The target is PHIKZ274.

Target sequence: MREFRTGQYCITKIDIPHPKPNALTGPTYLTAGQQCQIIVYDPSKTPSTGIRKEGENFAMVYVEESALIADPSKPVPTL

Starting minibinder: MPGLSKAERREARRKSLLVEFTVIKLMHDLGISEERAGRIFNSLMRIVRRNARRMSVDEFIRIFERMVQ

Here is the predicted structure of the unmutated complex.
């Protein structure tokens, strides 16, 4: 079975909570169906996957692999 | 980047992405404040964009380490 890779674009399957919510950020980092990019992928860890919201420069939120589906419209970067 | 071959463009992009993802993880793991991390990231990635052809990933990480110190 193919695993996710660093740099791969994905779409969220569920709402992703903000890890440290405040009045400016609110409670939700990404809503279901939003585009993100994998920054870190380590299938031996829980949660396995660090993602960044599309359009952000610096940011990473850890999620479980099951929260994501691959975005087939985007190429996977070669690293 | 005008004047670069296809292979050179691919390699420059590979280095840039590798530095980008590495430093995002490192700053997250180090607990650097979001404001400081943003400034460091923007400064570093500007250097990477301008120098990716002639500098290595390790050189960029050493620059990053000095910025964090």
């Amino acid at each position: 079975m193919r695993e996710f890779r660093t740099g791969q674009y994905c779409i969220t399957k569920i709402d992703i909570p903000h890890p440290k919510p405040n009045a400016l950020t609110g409670p939700t980092y990404l809503t279901a169906g939003q585009q993100c990019q994998i920054i870190v992928y380590d299938p031996s860890k829980t949660p396995s996957t660090g993602i960044r919201k599309e359009g952000e420069n610096f940011a990473m939120v850890y999620v479980e692999e099951s929260a994501l589906i691959a975005d087939p419209s985007k190429p996977v970067p070669t690293l | 980047m005008p004047g670069l071959s296809k292979a050179e463009r691919r390699e420059a992009r590979r280095k840039s992405l590798l530095v980008e993802f590495t430093v995002i993880k490192l700053m997250h793991d180090l607990g650097i404040s979001e404001e400081r991390a943003g400034r460091i990231f923007n400064s570093l990635m500007r250097i990477v964009r301008r120098n990716a052809r002639r500098m290595s990933v390790d050189e960029f990480i050493r620059i990053f380490e000095r910025m964090v110190q």

Every structure and every effect on binding described here is computed rather than measured.

Q: The starting design is the first template, the best design so far. Its helix 1 holds R14 against target L79, E20 in a salt bridge with R52, and F21 against T6, G7, Q37, I39 and L79. In helix 2, F41 meets target N57 and F58. What does R14S+E20L+F21L+F41L do?

A: It is predicted to weaken binding greatly, leaving no reliable pose. Losing a charge pair while shrinking three side chains probably removes too much, though no single mutation can be blamed.

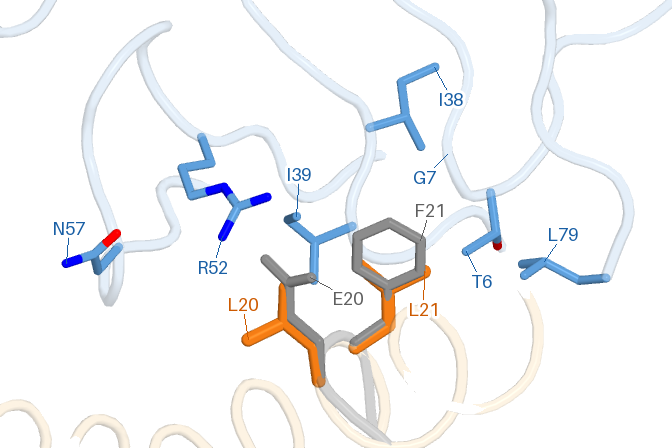
Binder mutations F21L and E20L near target I39, R52 and L79, with old side chains gray, new ones orange and target residues blue. Dashes in these pictures mark polar contacts in a single prediction; the text follows the consensus of the predictions, so the two can differ.

Q: Binder R14 touches target L79, and H28, in helix 1, lies against target M60 and Y62. How does R14F+H28Y fare?

A: It ranks far worse and cannot be placed with confidence. Aromatic rings can suit such greasy neighbors, but these may fit less well than a flexible arginine and a compact histidine.

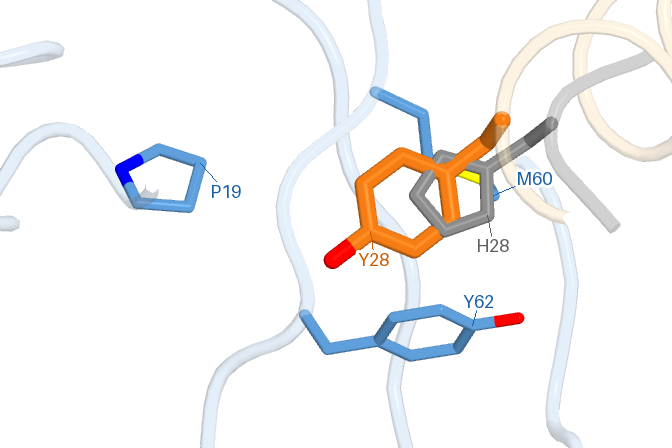
Binder H28Y beside target M60 and Y62.

Q: In helix 1, L17 touches target L79 and K25 touches V40. In helix 2, A37 and F41 meet target F58. What follows from L17Q+K25W+A37G+F41Q?

A: The modelled interaction gets much weaker, with no dependable pose. Polar glutamines replace two hydrophobic contacts, a plausible cost, although the bulky tryptophan or the glycine could contribute.

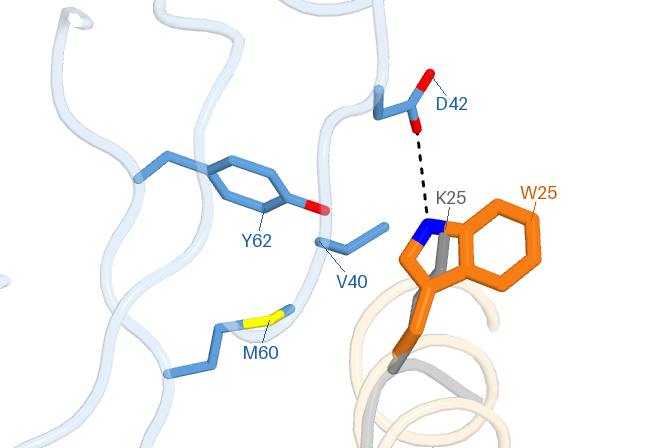
Binder K25W near target V40, D42 and M60.

Q: Binder M27, in helix 1, and F41 both rest against target F58, with F41 also reaching N57. What is the effect of M27V+F41W?

A: The variant is a better predicted binder and becomes the template. V27 only grazes F58, W41 lies against it, and binder I24 gains contact with target R52. The broad indole may cover F58 better, with valine making room, but their contributions are not separated.

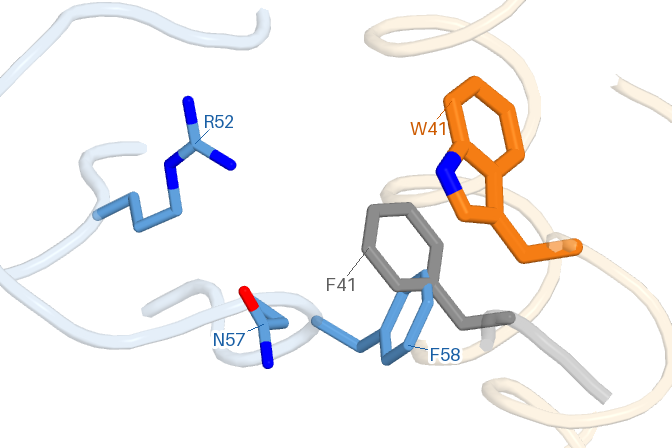
Binder F41W with target R52, N57 and F58.

Q: Binder L17 touches target L79, and A37 touches F58. How does L17V+A37G compare?

A: It ranks about the same, and the template stays. V17 still reaches L79, while G37 hardly meets F58. Binder L18 loses target L79, but I24 gains M60 and K25 forms a salt bridge with D42. These gains may offset the trimmed side chains.

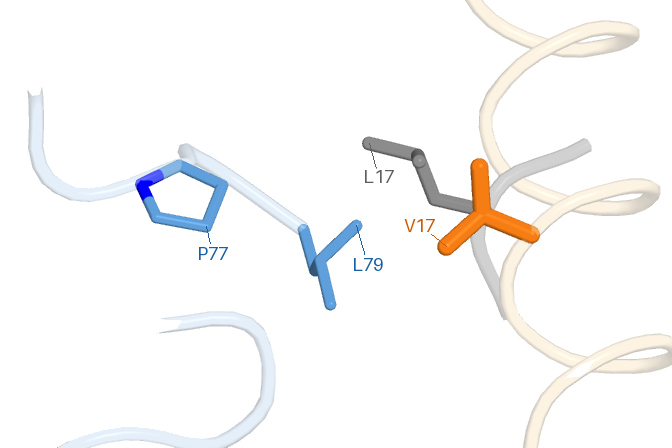
Binder L17V beside target P77 and L79.

Q: Binder D29, in helix 1, has no lasting target contact, while A37 meets target F58. What does D29E+A37L do?

A: It is predicted to weaken binding and is dropped. E29 makes no steady contact, and L37 still meets F58. Binder I24 trades target R52 for M60, K25 loses M60, and W41 gains N57. Branched leucine may nudge the helices out of place, though the contacts give no clear explanation.

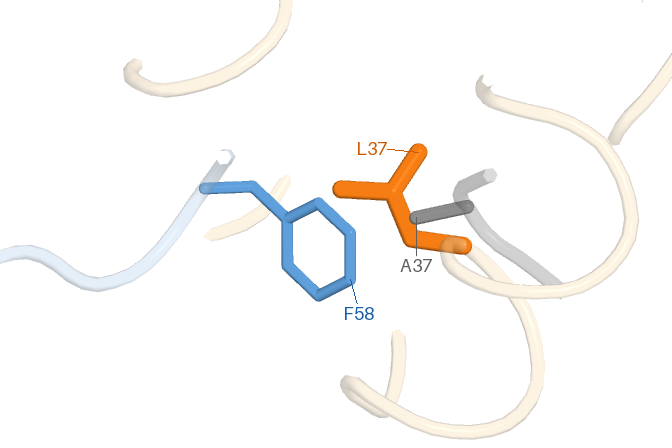
Binder A37L beside target F58.

Q: Binder R14 lies against target L79, and V27 brushes F58. How does R14P+V27P fare?

A: It ranks far worse, without a credible pose. Proline cannot donate a backbone hydrogen bond, so two of them probably distort helix 1, which carries most of the interface.

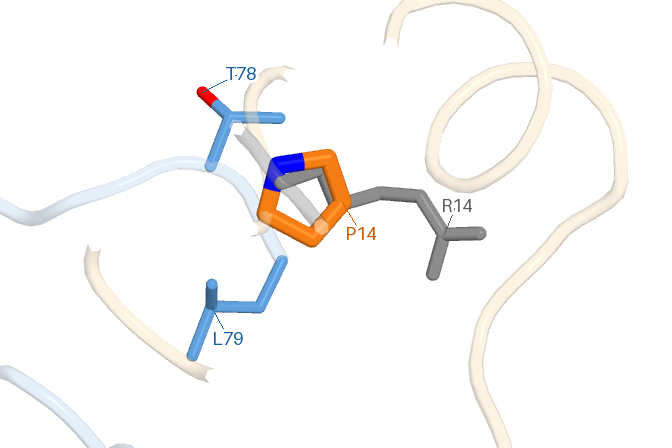
Binder R14P near target T78 and L79.

Q: Along helix 1, R14 touches target L79, I24 meets I39, R52 and F58, K25 meets V40 and M60, and V27 grazes F58. What follows from R14Y+I24N+K25R+V27T?

A: This is a much poorer predicted binder, and its placement is uncertain. I24N is a reasonable suspect, because it puts a polar amide into a largely hydrophobic patch, but the other mutations cloud the picture.

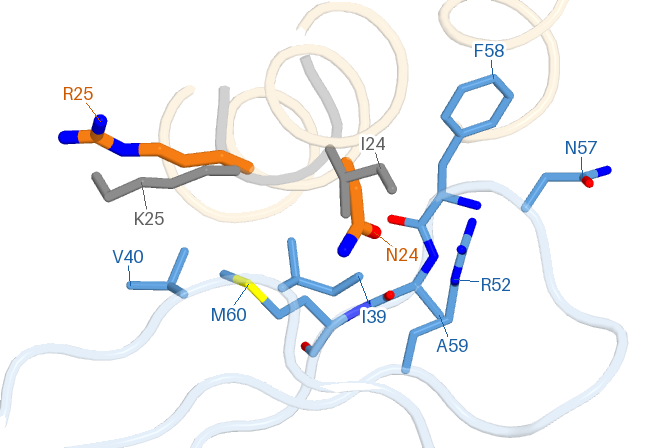
Binder I24N and K25R near target I39, V40, F58 and M60.

Q: Binder F21 spans target T6, G7, Q37, I39 and L79, and D29 has no steady partner. In helix 2, E34 skims target N57 and F58, and W41 covers F58. What does F21L+D29N+E34T+W41F do?

A: The modelled interaction gets far weaker, and no trustworthy pose emerges. Undoing the tryptophan may matter, since the smaller ring offers F58 less surface, but this trial cannot single it out.

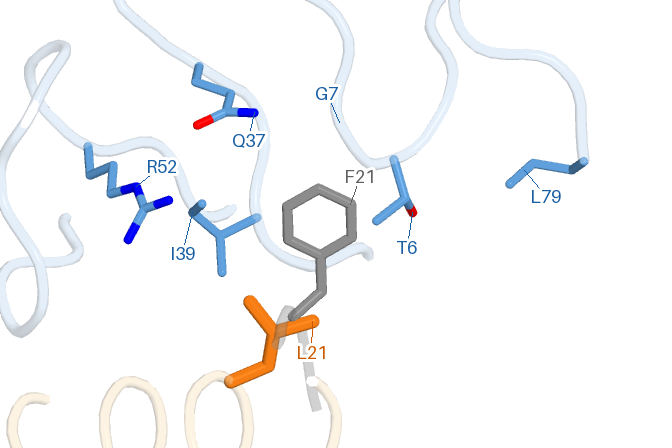
Binder F21L near target T6, G7, Q37, I39 and L79.

Q: Binder F21 occupies the patch around target I39, and K25 lies along V40 and M60. How does F21L+K25Q compare?

A: It ranks far worse, with no convincing pose. The smaller leucine could be responsible, as could the loss of lysine's long chain and positive charge near acidic target D42.

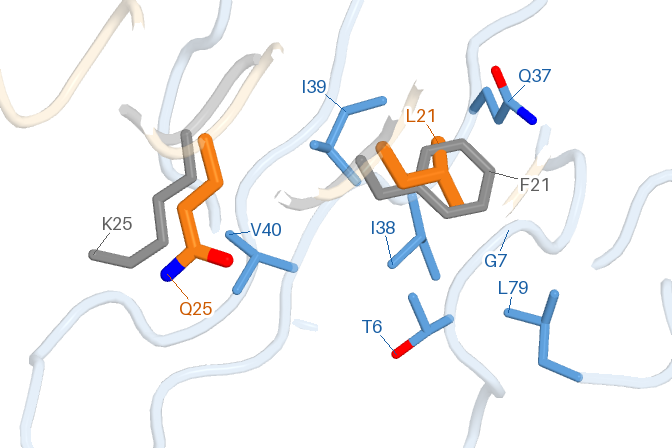
Binder F21L and K25Q near target I39, V40 and L79.

Q: In helix 1, L17 touches target L79, and V23 makes glancing contact with F58. What is the effect of L17F+V23E?

A: It is predicted to weaken binding sharply, and the pose becomes unreliable. Phenylalanine may crowd L79, or glutamate may bring an unwelcome charge close to F58.

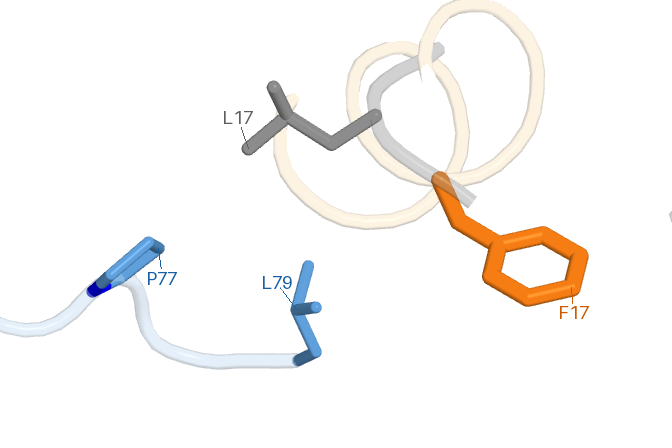
Binder L17F beside target P77 and L79.

Q: Binder F21 touches target T6, G7, Q37, I39 and L79, while R53, in helix 2, has no lasting target contact. What does F21L+R53K do?

A: It is predicted to strengthen binding, and both mutations enter the template. L21 keeps only I39, and K53 stays clear of the target. Binder L17 gains target P77, while H28 loses Y62. The contacts do not readily explain the gain. Leucine is evidently acceptable at 21 here, which points toward K25Q as the liability in F21L+K25Q, unless R53K is compensating.

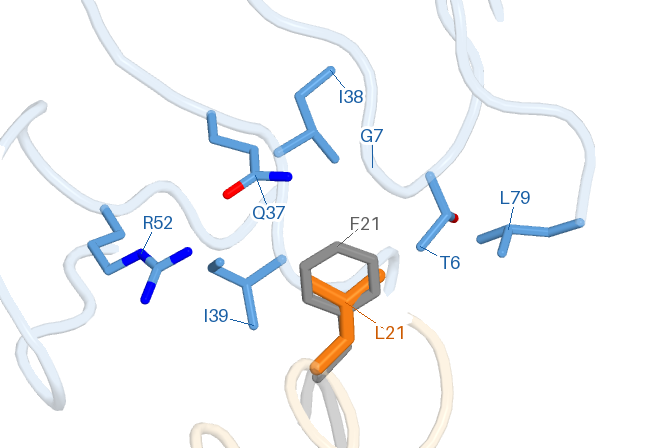
Binder F21L with target T6, G7, Q37, I39 and L79.

Q: Binder P2, in a loop, and R10 and A12, in helix 1, have no steady target partners. A37 meets target F58. How does P2L+R10A+A12L+A37M fare?

A: It ranks better and becomes the template. Of the new residues only M37 has a steady target contact, with F58. Binder I24 gains target M60, E34 settles against F58 and W41 gains N57, while L18 and V27 ease away from L79 and F58, respectively. Unbranched methionine may mold around F58 better than leucine, though the other mutations could help indirectly.

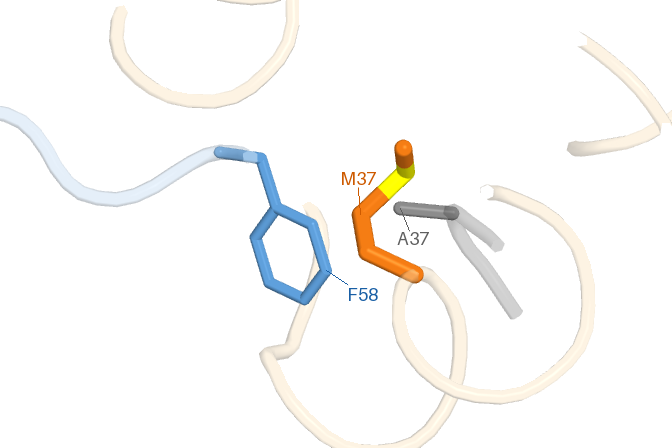
Binder A37M beside target F58.

Q: Binder L21 touches target I39, and H28 touches M60. What follows from L21T+H28R?

A: The variant is a far poorer predicted binder, and its pose shifts. T21 meets target T6 and I39. R28 reaches target K45 and Y62 and hydrogen-bonds to the P47 backbone. Binder R14 loses target L79, and I24 loses R52 and M60, despite new contacts from L18, I24 and V27. The long arginine may draw the helix away from a better seat, and threonine offers I39 less hydrophobic surface.

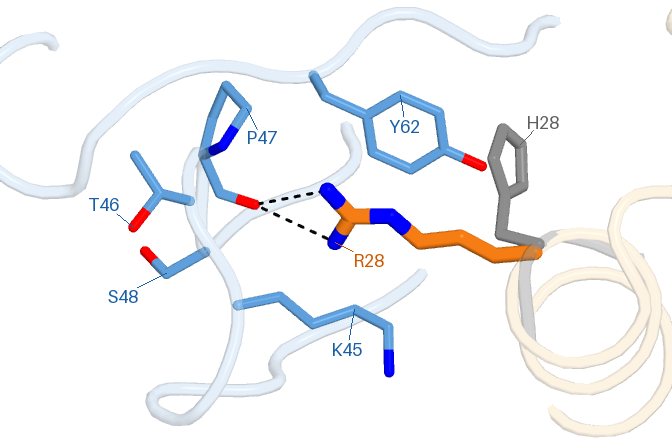
Binder H28R with target K45, P47 and Y62.

Q: Binder H28 rests on target M60, and M37 on F58. How does H28F+M37L compare?

A: It ranks far worse and has no dependable pose. Both mutations echo earlier setbacks, a larger ring at 28 and leucine at 37, so either may be a poor fit.

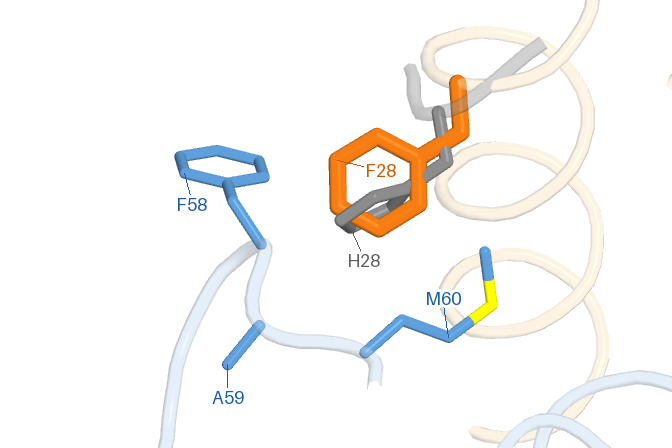
Binder H28F near target F58, A59 and M60.

Q: Binder I24 nestles among target I39, R52, F58 and M60. W41 lies against N57 and F58 and hydrogen-bonds to N57. What does I24A+W41F do?

A: The modelled interaction gets much weaker. A24 only skims target I39, R52 and N57, and F41 keeps F58 but loses N57. Added contacts from binder L18, E20 and V27 do not compensate. Alanine probably leaves a gap, and phenylalanine lacks the indole NH needed for the hydrogen bond.

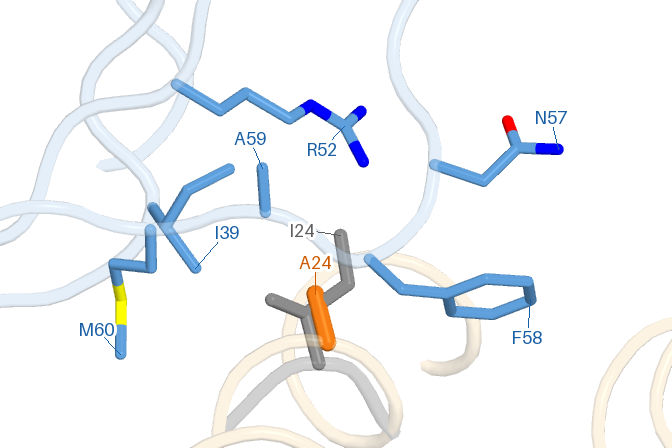
Binder I24A among target I39, R52, F58 and M60.

Q: Binder R14 touches target T78 and L79, E20 pairs with R52, D29 sits near like-charged D42, and N42, in helix 2, brushes N57. What is the effect of R14K+E20D+D29E+N42E?

A: It is predicted to weaken binding greatly, with no reliable placement. Keeping a charge need not keep a contact: aspartate may fall short of R52, and glutamate at 29 may bring its charge closer to D42. Neither effect is isolated.

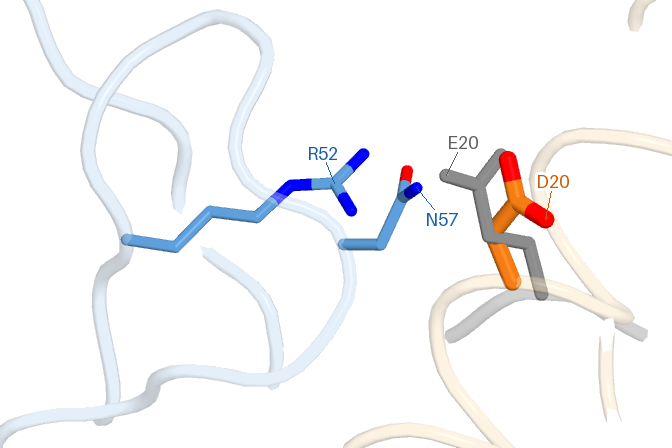
Binder E20D near target R52 and N57.

Q: In helix 1, L17 lies against target P77 and L79, and L18 grazes L79. How does L17P+L18I fare?

A: It ranks far worse, and no credible pose is found. Proline probably kinks the helix where it meets the target's C-terminal end, and beta-branched isoleucine also favors helices less than leucine does.

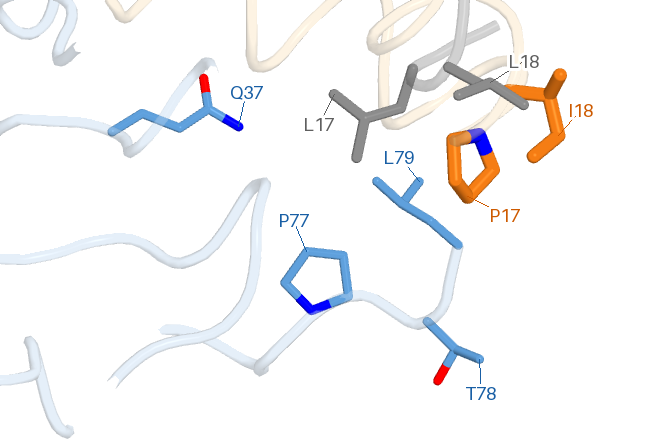
Binder L17P and L18I near target P77, T78 and L79.

Q: Binder I24 meets target I39, R52, F58 and M60, and E34 rests against F58. What follows from I24L+E34R?

A: This is a much poorer predicted binder, without a settled pose. Leucine has isoleucine's size but branches differently, so it may fit this patch badly. The charge reversal at 34 could equally be responsible.

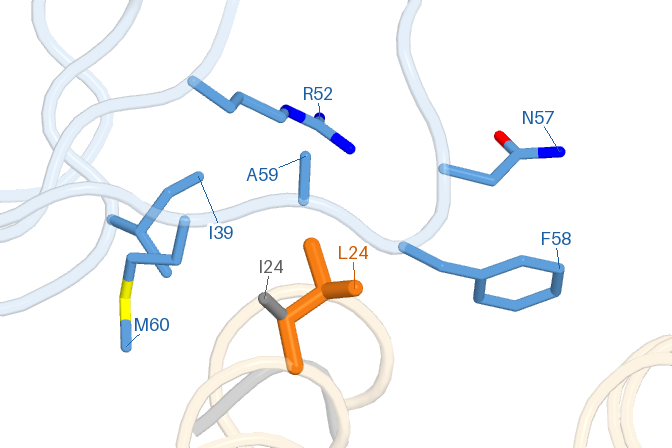
Binder I24L among target I39, R52, F58 and M60.

The best design overall carries P2L+R10A+A12L+F21L+M27V+A37M+F41W+R53K. It ranks far better than the start, and its interface is predicted with confidence.

Final sequence: MLGLSKAERAELRRKSLLVELTVIKLVHDLGISEERMGRIWNSLMRIVRRNAKRMSVDEFIRIFERMVQ

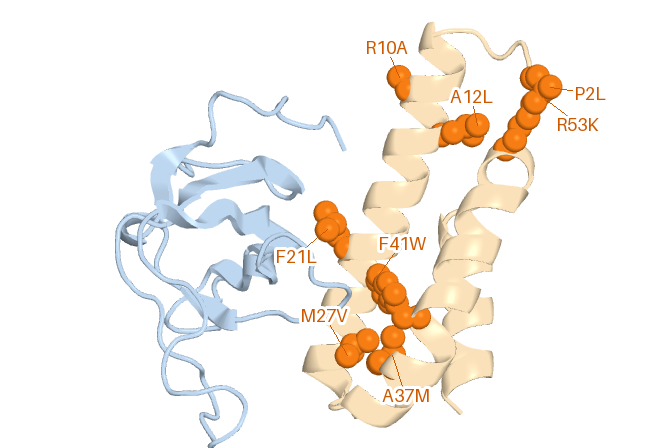
The final complex, with the target pale blue, the binder pale orange and side chains that differ from the start as orange spheres.

The predictions favor an intact helix 1 laid across the target's hydrophobic surface, with helix 2 closing around target F58. At the center, they favor isoleucine at binder position 24, against target I39, R52, F58 and M60, and leucine at 21, against I39. Around F58, they favor flexible methionine at 37, the glutamate at 34, and tryptophan at 41, which also hydrogen-bonds to target N57.

At one edge, binder R14 and L17 cover target P77, T78 and L79, with valine apparently tolerated at 17. At the other, compact H28 meets target M60. Two salt bridges flank the center, from binder E20 to target R52 and from binder K25 to target D42. Binder D29 remains near D42, a possible repulsion.

The predictions disfavor prolines in helix 1, small or polar residues at 24, leucine at 37, larger side chains at 28, and replacing R14, E20, K25 or W41. Every trial combines mutations, so these preferences are inferred from patterns rather than established one position at a time.